Nanobody substitutions against an Hpt domain

The target was the Hpt domain protein of Geotalea uraniireducens, and the site posed a problem of mixed chemistry. Its largely helical surface placed leucine, valine, isoleucine and methionine side chains beside a polar stretch of histidine and serines. A binder had to cover the greasy part while repaying the polar part for any water it displaced.

Target sequence: MTDCCPSTILDQAALDNIRSLNNDAEPDVLGKVVCIYLRNSPQLLRSLSEAVAKCDAPVIEQAAHSLKSSSAMLGAMKLANLLTELEEVGHNHSDVNSCELVSAIEAEFIQVCKALKAELQAACSDVE

Starting nanobody (VHH): EVQLVESGGGLVQAGGSLRLSCVASGISISGNALAWYRQPPGNERDWVATIFGGLLLYADSVKGRFTVSRDNAKNTLYLQMNSLEPEDTATYYCWDYSNRIWGQGTLVTVSS

Residues are numbered sequentially along each chain, without an antibody numbering scheme. All structures and binding changes came from computational prediction, and none was measured. Each round altered the parent sequence, meaning the best nanobody so far, and was compared with it.

Round 1. S98N lengthened a small polar residue in the binder's CDR3, where Ser98 had rested against target Ser69. The variant was predicted to bind worse. It could not be placed reliably on the target, leaving no contacts to interpret, but the larger amide may have needed more room than this spot offered.

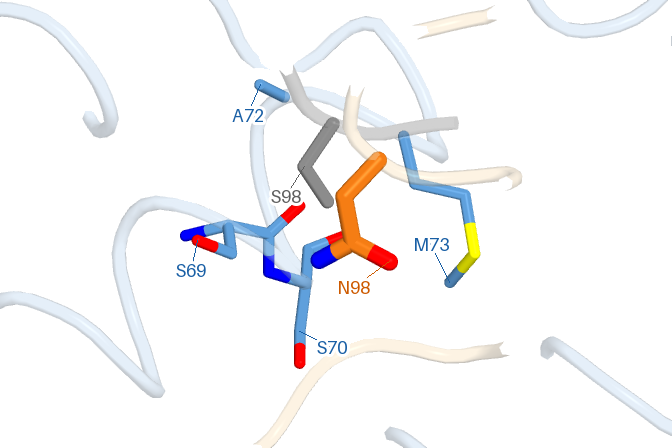
S98N is shown near target Ser69, Ser70, Ala72 and Met73, with the old side chain gray, the new one orange and target residues blue. The close-ups each come from a single predicted structure, whose polar contacts are dashed; the text goes by what most predictions agree on, which may be fewer bonds.

Round 2. S30F/A59L/Y97K touched all three CDRs. Binder Ser30 had grazed target Ser66, Ala59 had no consistent partner, and Tyr97 had lain against target Leu21 and Met73. Together the substitutions were predicted to weaken binding, and the binding mode became uncertain. Exchanging an aromatic ring for a charged lysine beside nonpolar residues was a plausible cost, although it was not separated from the other changes.

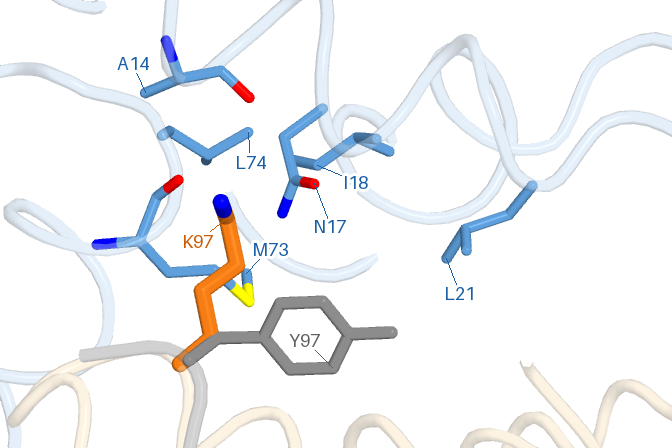
Y97K is shown with the variant laid onto the parent's pose, near target Ile18, Leu21, Met73 and Leu74.

Round 3. S28D/F52M/L55F altered CDR1 and CDR2. Binder Ser28 had only brushed target His65, whereas Phe52 sat among target Val33, Ile36, Tyr37, Ser70 and Met73, and Leu55 met Lys32, Val33 and Ile36. The set was predicted to destabilize the complex. No dependable arrangement emerged. Both CDR2 positions stayed hydrophobic, so their shape may have mattered, or the added charge in CDR1 may have been responsible.

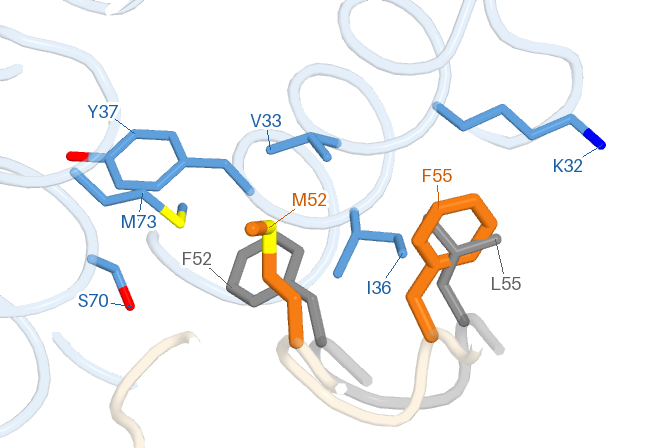
F52M and L55F are shown with target Lys32, Val33, Ile36, Tyr37, Ser70 and Met73.

Round 4. S98A removed the hydroxyl from the binder serine beside target Ser69. This was predicted to strengthen binding, and the variant became the parent sequence. Ala98 kept the same contact. The hydroxyl had shown no hydrogen bond to the target, so a methyl group probably filled the tight space without the cost of burying a polar group.

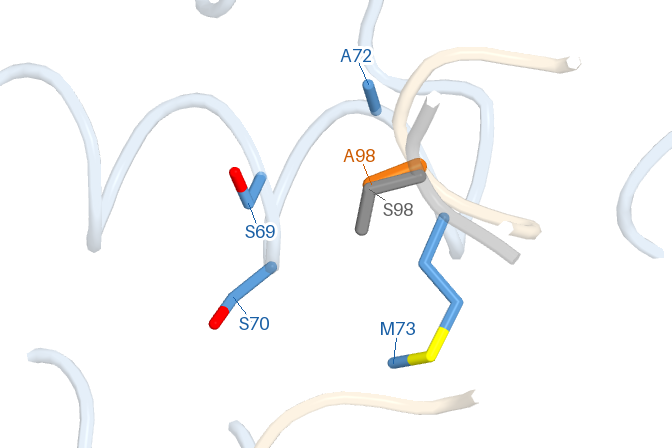
S98A is shown beside target Ser69, Ser70, Ala72 and Met73.

Round 5. I27N/F52R/A98Y replaced three nonpolar binder residues: Ile27 against target His65, Phe52 against Val33, Ile36 and Met73, and Ala98 against Ser69. Predicted binding was far worse, with no trustworthy model of the complex. A charge on the hydrophobic patch, a bulky ring at position 98 and a polar group at 27 could each have contributed.

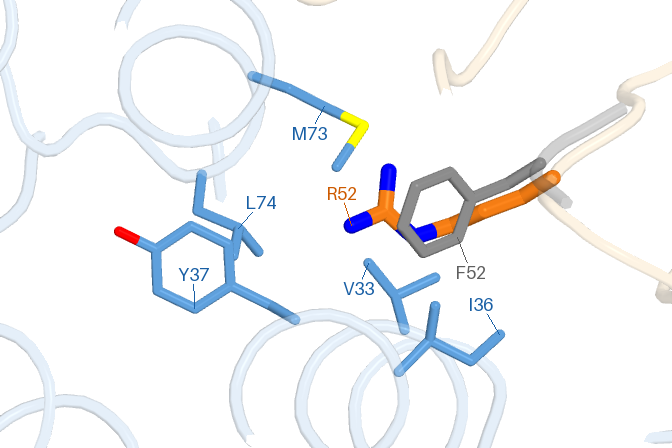
F52R is shown with the variant laid onto the parent's pose, near target Val33, Ile36, Tyr37, Met73 and Leu74.

Round 6. T50D put a carboxylate in CDR2, where binder Thr50 had made only glancing contact with target Leu21. The substitution was predicted to destabilize the complex severely. The variant had no well-defined position on the target. A leucine cannot compensate a charge that has lost its water, which may explain why so marginal a contact proved so sensitive.

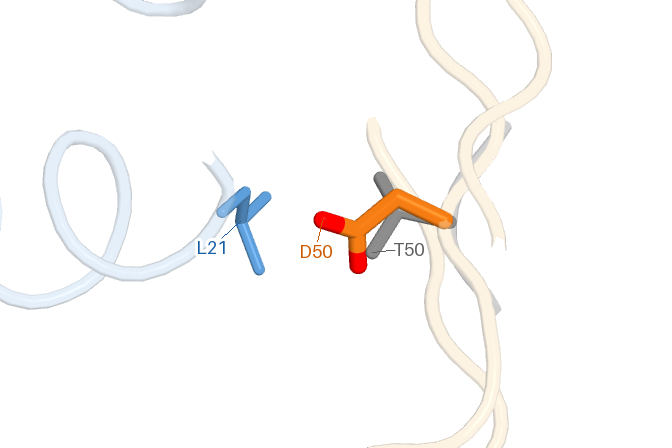
T50D is shown near target Leu21, with the variant laid onto the parent's pose.

Round 7. G26N/L57I/Y58N changed binder Gly26, which had no regular target contact, Leu57, which leaned on target Val29, and Tyr58, which skimmed target Asn23. Predicted binding was essentially unchanged, and the parent sequence stayed. Asn26 remained unengaged, Ile57 still met Val29, and Asn58 formed a backbone hydrogen bond with Asn23. That bond brought no net gain in this combination, perhaps because water could satisfy the same groups.

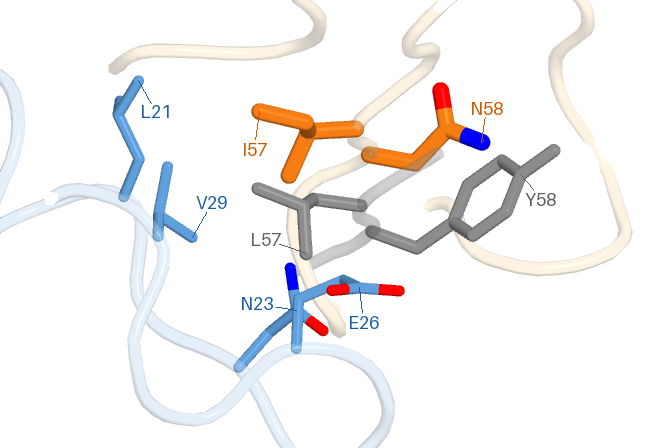
L57I and Y58N are shown with target Leu21, Asn23, Glu26 and Val29.

Round 8. F52V/W95Y/A98L shrank binder Phe52, which covered target Val33, Ile36 and Met73, replaced Trp95, which had no lasting target contact, and enlarged Ala98 beside target Ser69. The variant was predicted to bind worse. Its placement was too uncertain to read. Lost coverage at 52 and crowding at 98 were both reasonable explanations, and an effect of position 95 on the fold could not be excluded.

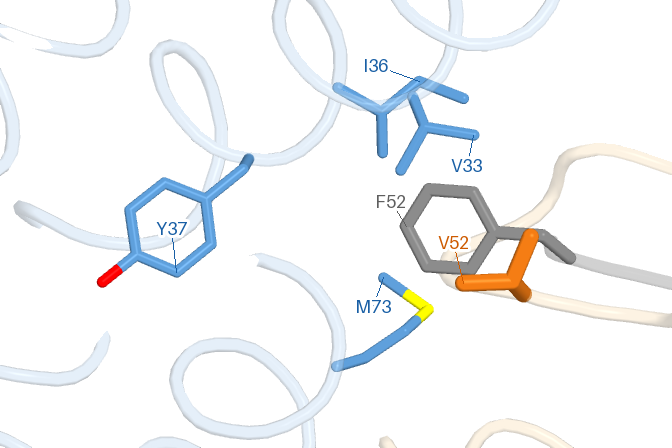
F52V is shown with target Val33, Ile36, Tyr37 and Met73.

Round 9. A98I, made alone, introduced a branched hydrocarbon where binder Ala98 met target Ser69. It was predicted to weaken binding, and the complex was no longer modelled with confidence. Polar asparagine and nonpolar isoleucine had now both lost to smaller residues here, suggesting that size was the main constraint.

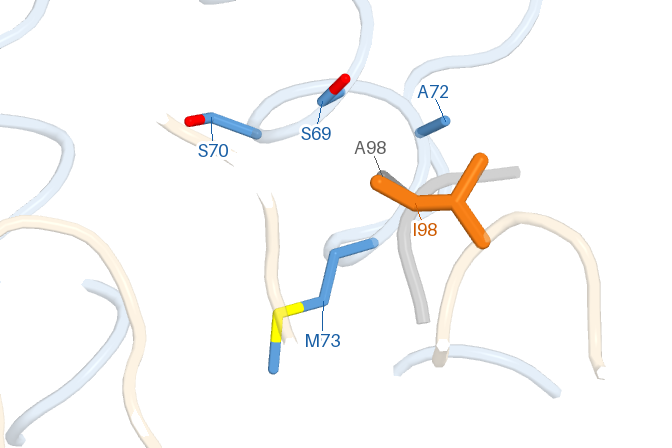
A98I is shown beside target Ser69, Ser70, Ala72 and Met73.

Round 10. N32D turned an amide into a carboxylate in CDR1, where binder Asn32 had lightly touched target Ser66 and Ser69. The substitution was predicted to stabilize the complex and was carried forward. Asp32 hydrogen-bonded to target His65 and Ser69 and also nestled against the latter. With almost the same shape as asparagine but a stronger ability to accept hydrogen bonds, aspartate probably suited these donors better.

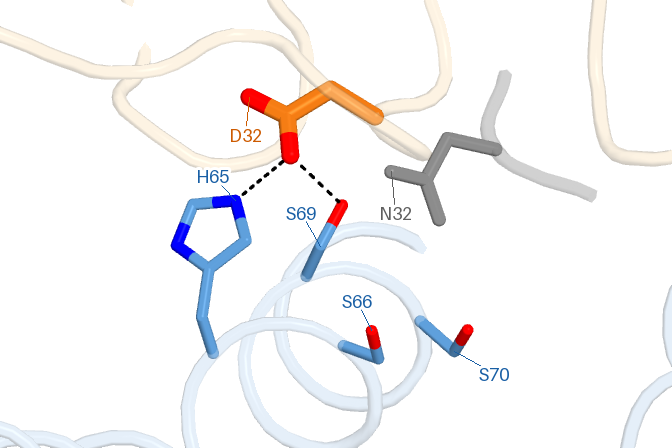
N32D is shown with target His65, Ser66, Ser69 and Ser70.

Round 11. D32H replaced the binder aspartate that bonded to target His65 and Ser69. The variant was predicted to bind worse than the parent sequence. His32 touched both residues but hydrogen-bonded only to His65. Elsewhere, binder Tyr58 gained a backbone hydrogen bond with target Asn23, and binder Asp60 lost contact with target Asp24. The larger, mostly neutral imidazole seemed a poorer partner for this polar stretch.

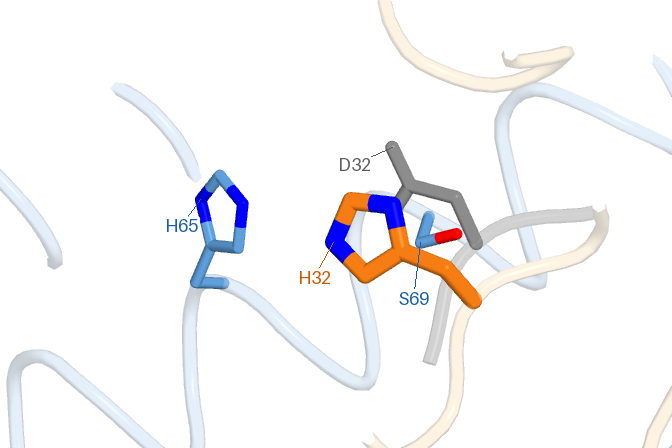
D32H is shown with target His65 and Ser69.

Round 12. L57I on its own moved the branch point of a CDR2 side chain lying against target Glu26 and Val29. It was predicted to leave binding about the same and was not kept. Ile57 retained both contacts, suggesting that this part of the surface did not distinguish between the isomers.

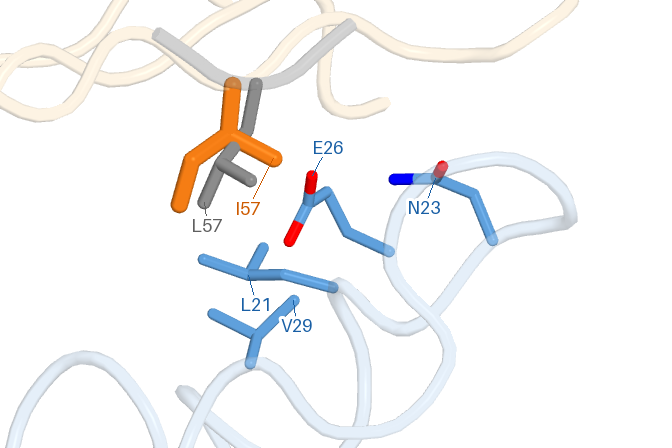
L57I is shown with target Leu21, Asn23, Glu26 and Val29.

Round 13. N99V changed a CDR3 residue that had just reached target Lys68. The variant was predicted to bind better and became the parent sequence. Val99 itself only grazed target His65, but the nanobody shifted. Binder Ile27 came to rest against target Glu61, Gln62 and His65, and binder Asp60 no longer sat close to the like charge of target Asp24. Binder Asp32 gave up its bond to target Ser69, and Leu57 left target Glu26. The benefit probably came from this repositioning, which valine's own contact did not explain.

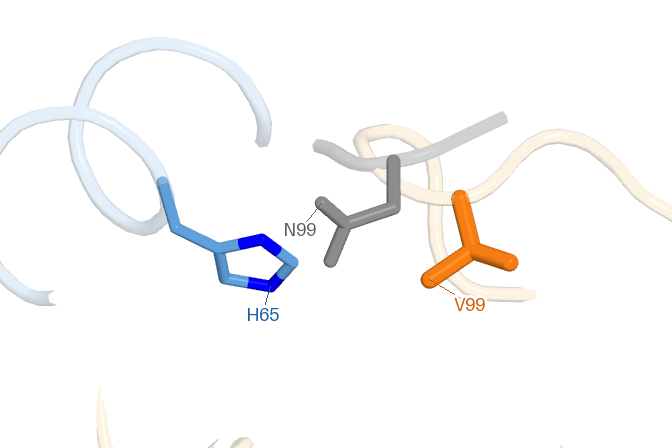
N99V is shown near target His65, with the parent laid onto the variant's pose.

Round 14. D32H was made again in the new background, where binder Asp32 hydrogen-bonded to target His65 and lay against Ser69. This time it was predicted to weaken binding greatly. His32 bonded to Ser69 instead, and the pose moved. Binder Ile27 lost target Glu61 and Gln62, Ser28 lost its backbone hydrogen bond with Gln62, and Leu57 regained Glu26, while binder Asp60 again approached target Asp24. Aspartate at 32 therefore appeared to help hold the shifted arrangement.

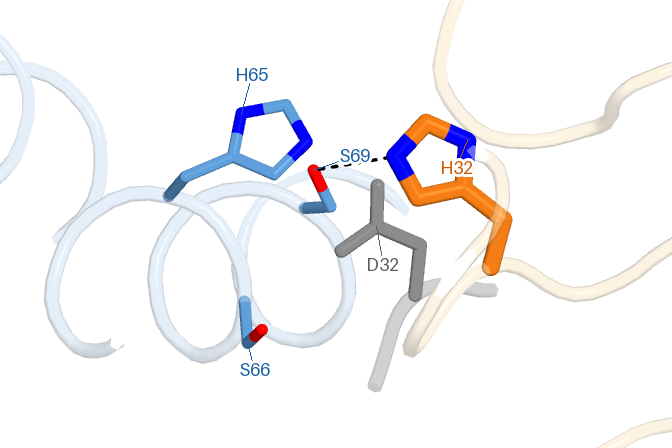
D32H is shown with target His65, Ser66 and Ser69.

Round 15. I27Y placed an aromatic ring in CDR1, where binder Ile27 met target Glu61, Gln62 and His65. The complex was predicted to be strongly destabilized. Tyr27 found no stable contact, binder Ser28 lost its bond to target Gln62, and binder Asp96 lost its hydrogen bonds to target His65 and Ser69. The unfavorable pairing of binder Asp60 with target Asp24 also returned. The ring probably could not fit where the compact isoleucine had, disturbing the neighboring polar contacts.

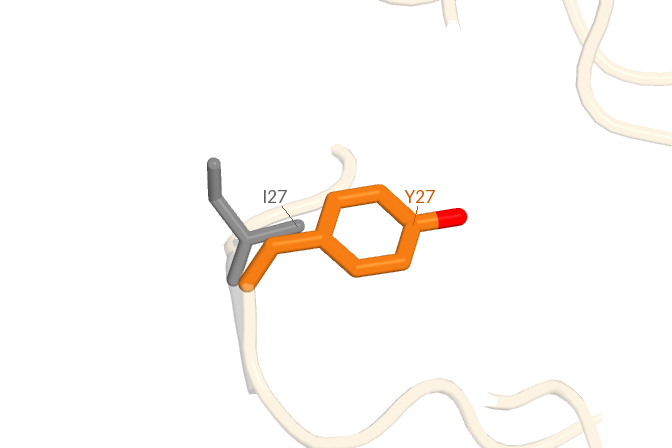
I27Y is shown with the parent laid onto the variant's pose and no target residue close enough to draw.

Round 16. G31N/F52Y/V99D changed one residue in each CDR. Binder Gly31 and Val99 had brushed target Ser66 and His65 respectively, while Phe52 covered target Val33, Ile36, Tyr37, Ser70 and Met73. The variant was predicted to bind far better, and all three substitutions were carried forward. Tyr52 kept those partners except Tyr37, Asn31 lightly touched target Leu44 and Ser66, and Asp99 still only skimmed His65. Binder Val2, in the framework, gained contact with His65. These modest differences did not explain so large a gain, and no single substitution could be credited.

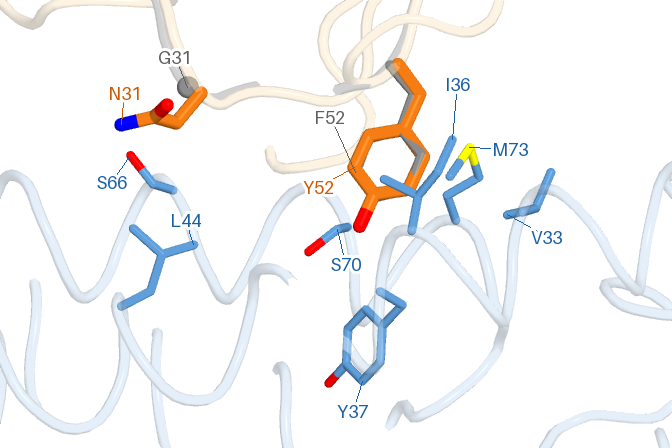
F52Y and G31N are shown with target Val33, Ile36, Tyr37, Leu44, Ser66, Ser70 and Met73.

Round 17. Y52R exchanged the binder ring lying on target Val33, Ile36, Ser70 and Met73 for a long, charged side chain. Binding was predicted to be much weaker, and no credible pose remained. This isolated a residue previously seen only in combination, and suggested that the largely nonpolar patch could not accommodate a guanidinium group.

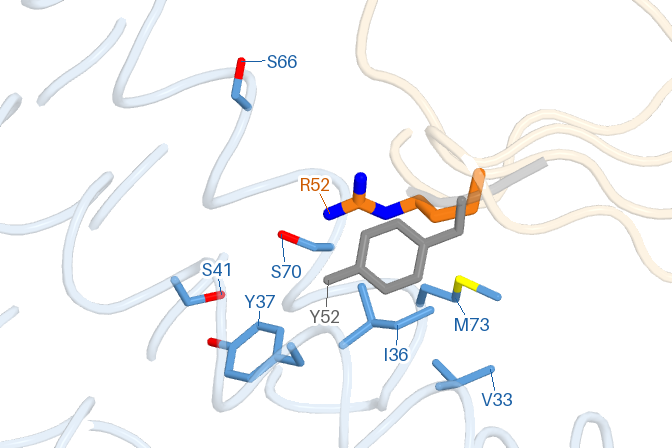
Y52R is shown with target Val33, Ile36, Tyr37, Ser70 and Met73.

Round 18. S28T added a methyl group to the CDR1 residue that made a backbone hydrogen bond with target Gln62. The variant was predicted to bind worse. Thr28 kept that bond, so the contacts did not account for the loss. Branching close to the backbone might have strained the loop.

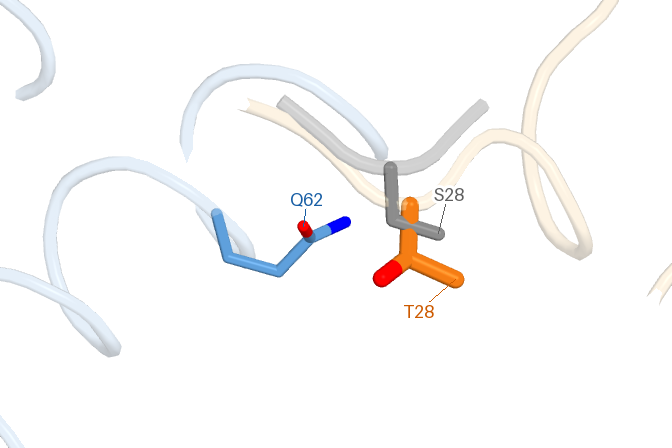
S28T is shown with target Gln62.

Round 19. Y52V, made alone, substituted a short hydrocarbon for the binder tyrosine spanning target Val33, Ile36, Ser70 and Met73. It was predicted to weaken binding. Val52 reached only Met73, and binder Leu55 lost its contact with target Val33. Valine was suitably nonpolar but apparently too small to cover the patch.

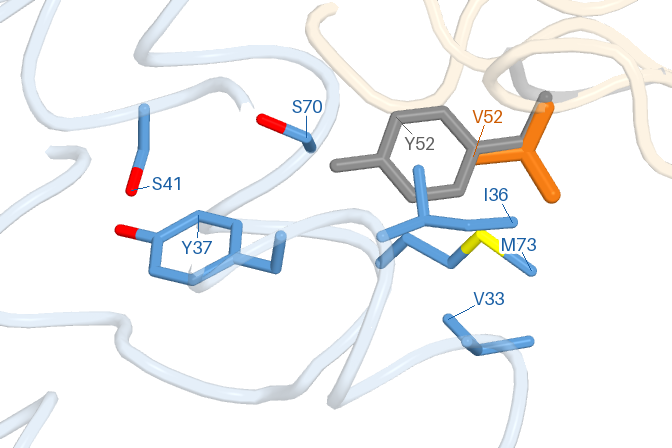
Y52V is shown with target Val33, Ile36, Tyr37, Ser70 and Met73.

The best design overall came from round 16. It carried G31N/N32D/F52Y/S98A/N99D relative to the start, had a confidently modelled interface, and was predicted to bind far better than the starting nanobody.

Final sequence: EVQLVESGGGLVQAGGSLRLSCVASGISISNDALAWYRQPPGNERDWVATIYGGLLLYADSVKGRFTVSRDNAKNTLYLQMNSLEPEDTATYYCWDYADRIWGQGTLVTVSS

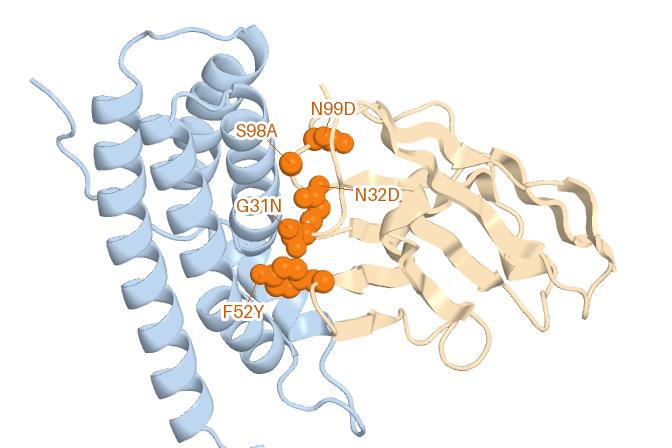
The whole final complex is shown with the target pale blue, the binder pale orange and the side chains that differ from the start as orange spheres.

On the hydrophobic side, the predictions favored an aromatic ring at binder position 52, spread across target Val33, Ile36 and Met73. Binder Leu55 extended that cover, Trp47 met target Leu21, and Ala33 and Tyr97 met Met73, although none of these four was changed alone. Position 57 accepted leucine or isoleucine against target Val29.

On the polar side, they favored aspartate at binder position 32, which joined Asp96 in hydrogen bonding around target His65 and Ser69. Position 98 did best with alanine, tucked against target His65, Lys68 and Ser69. Isoleucine at 27 and serine at 28 were preferred near target Gln62. Asn31 and Asp99 belonged to the best combination, but their individual worth remained unknown.

The predictions argued against arginine or valine at 52, aspartate at 50, histidine at 32, tyrosine at 27, threonine at 28 and anything bulky at 98. Overall, they favored a binder that covered the nonpolar patch with a broad ring, kept charge away from it, and approached His65 and Ser69 with compact side chains and well-placed carboxylates.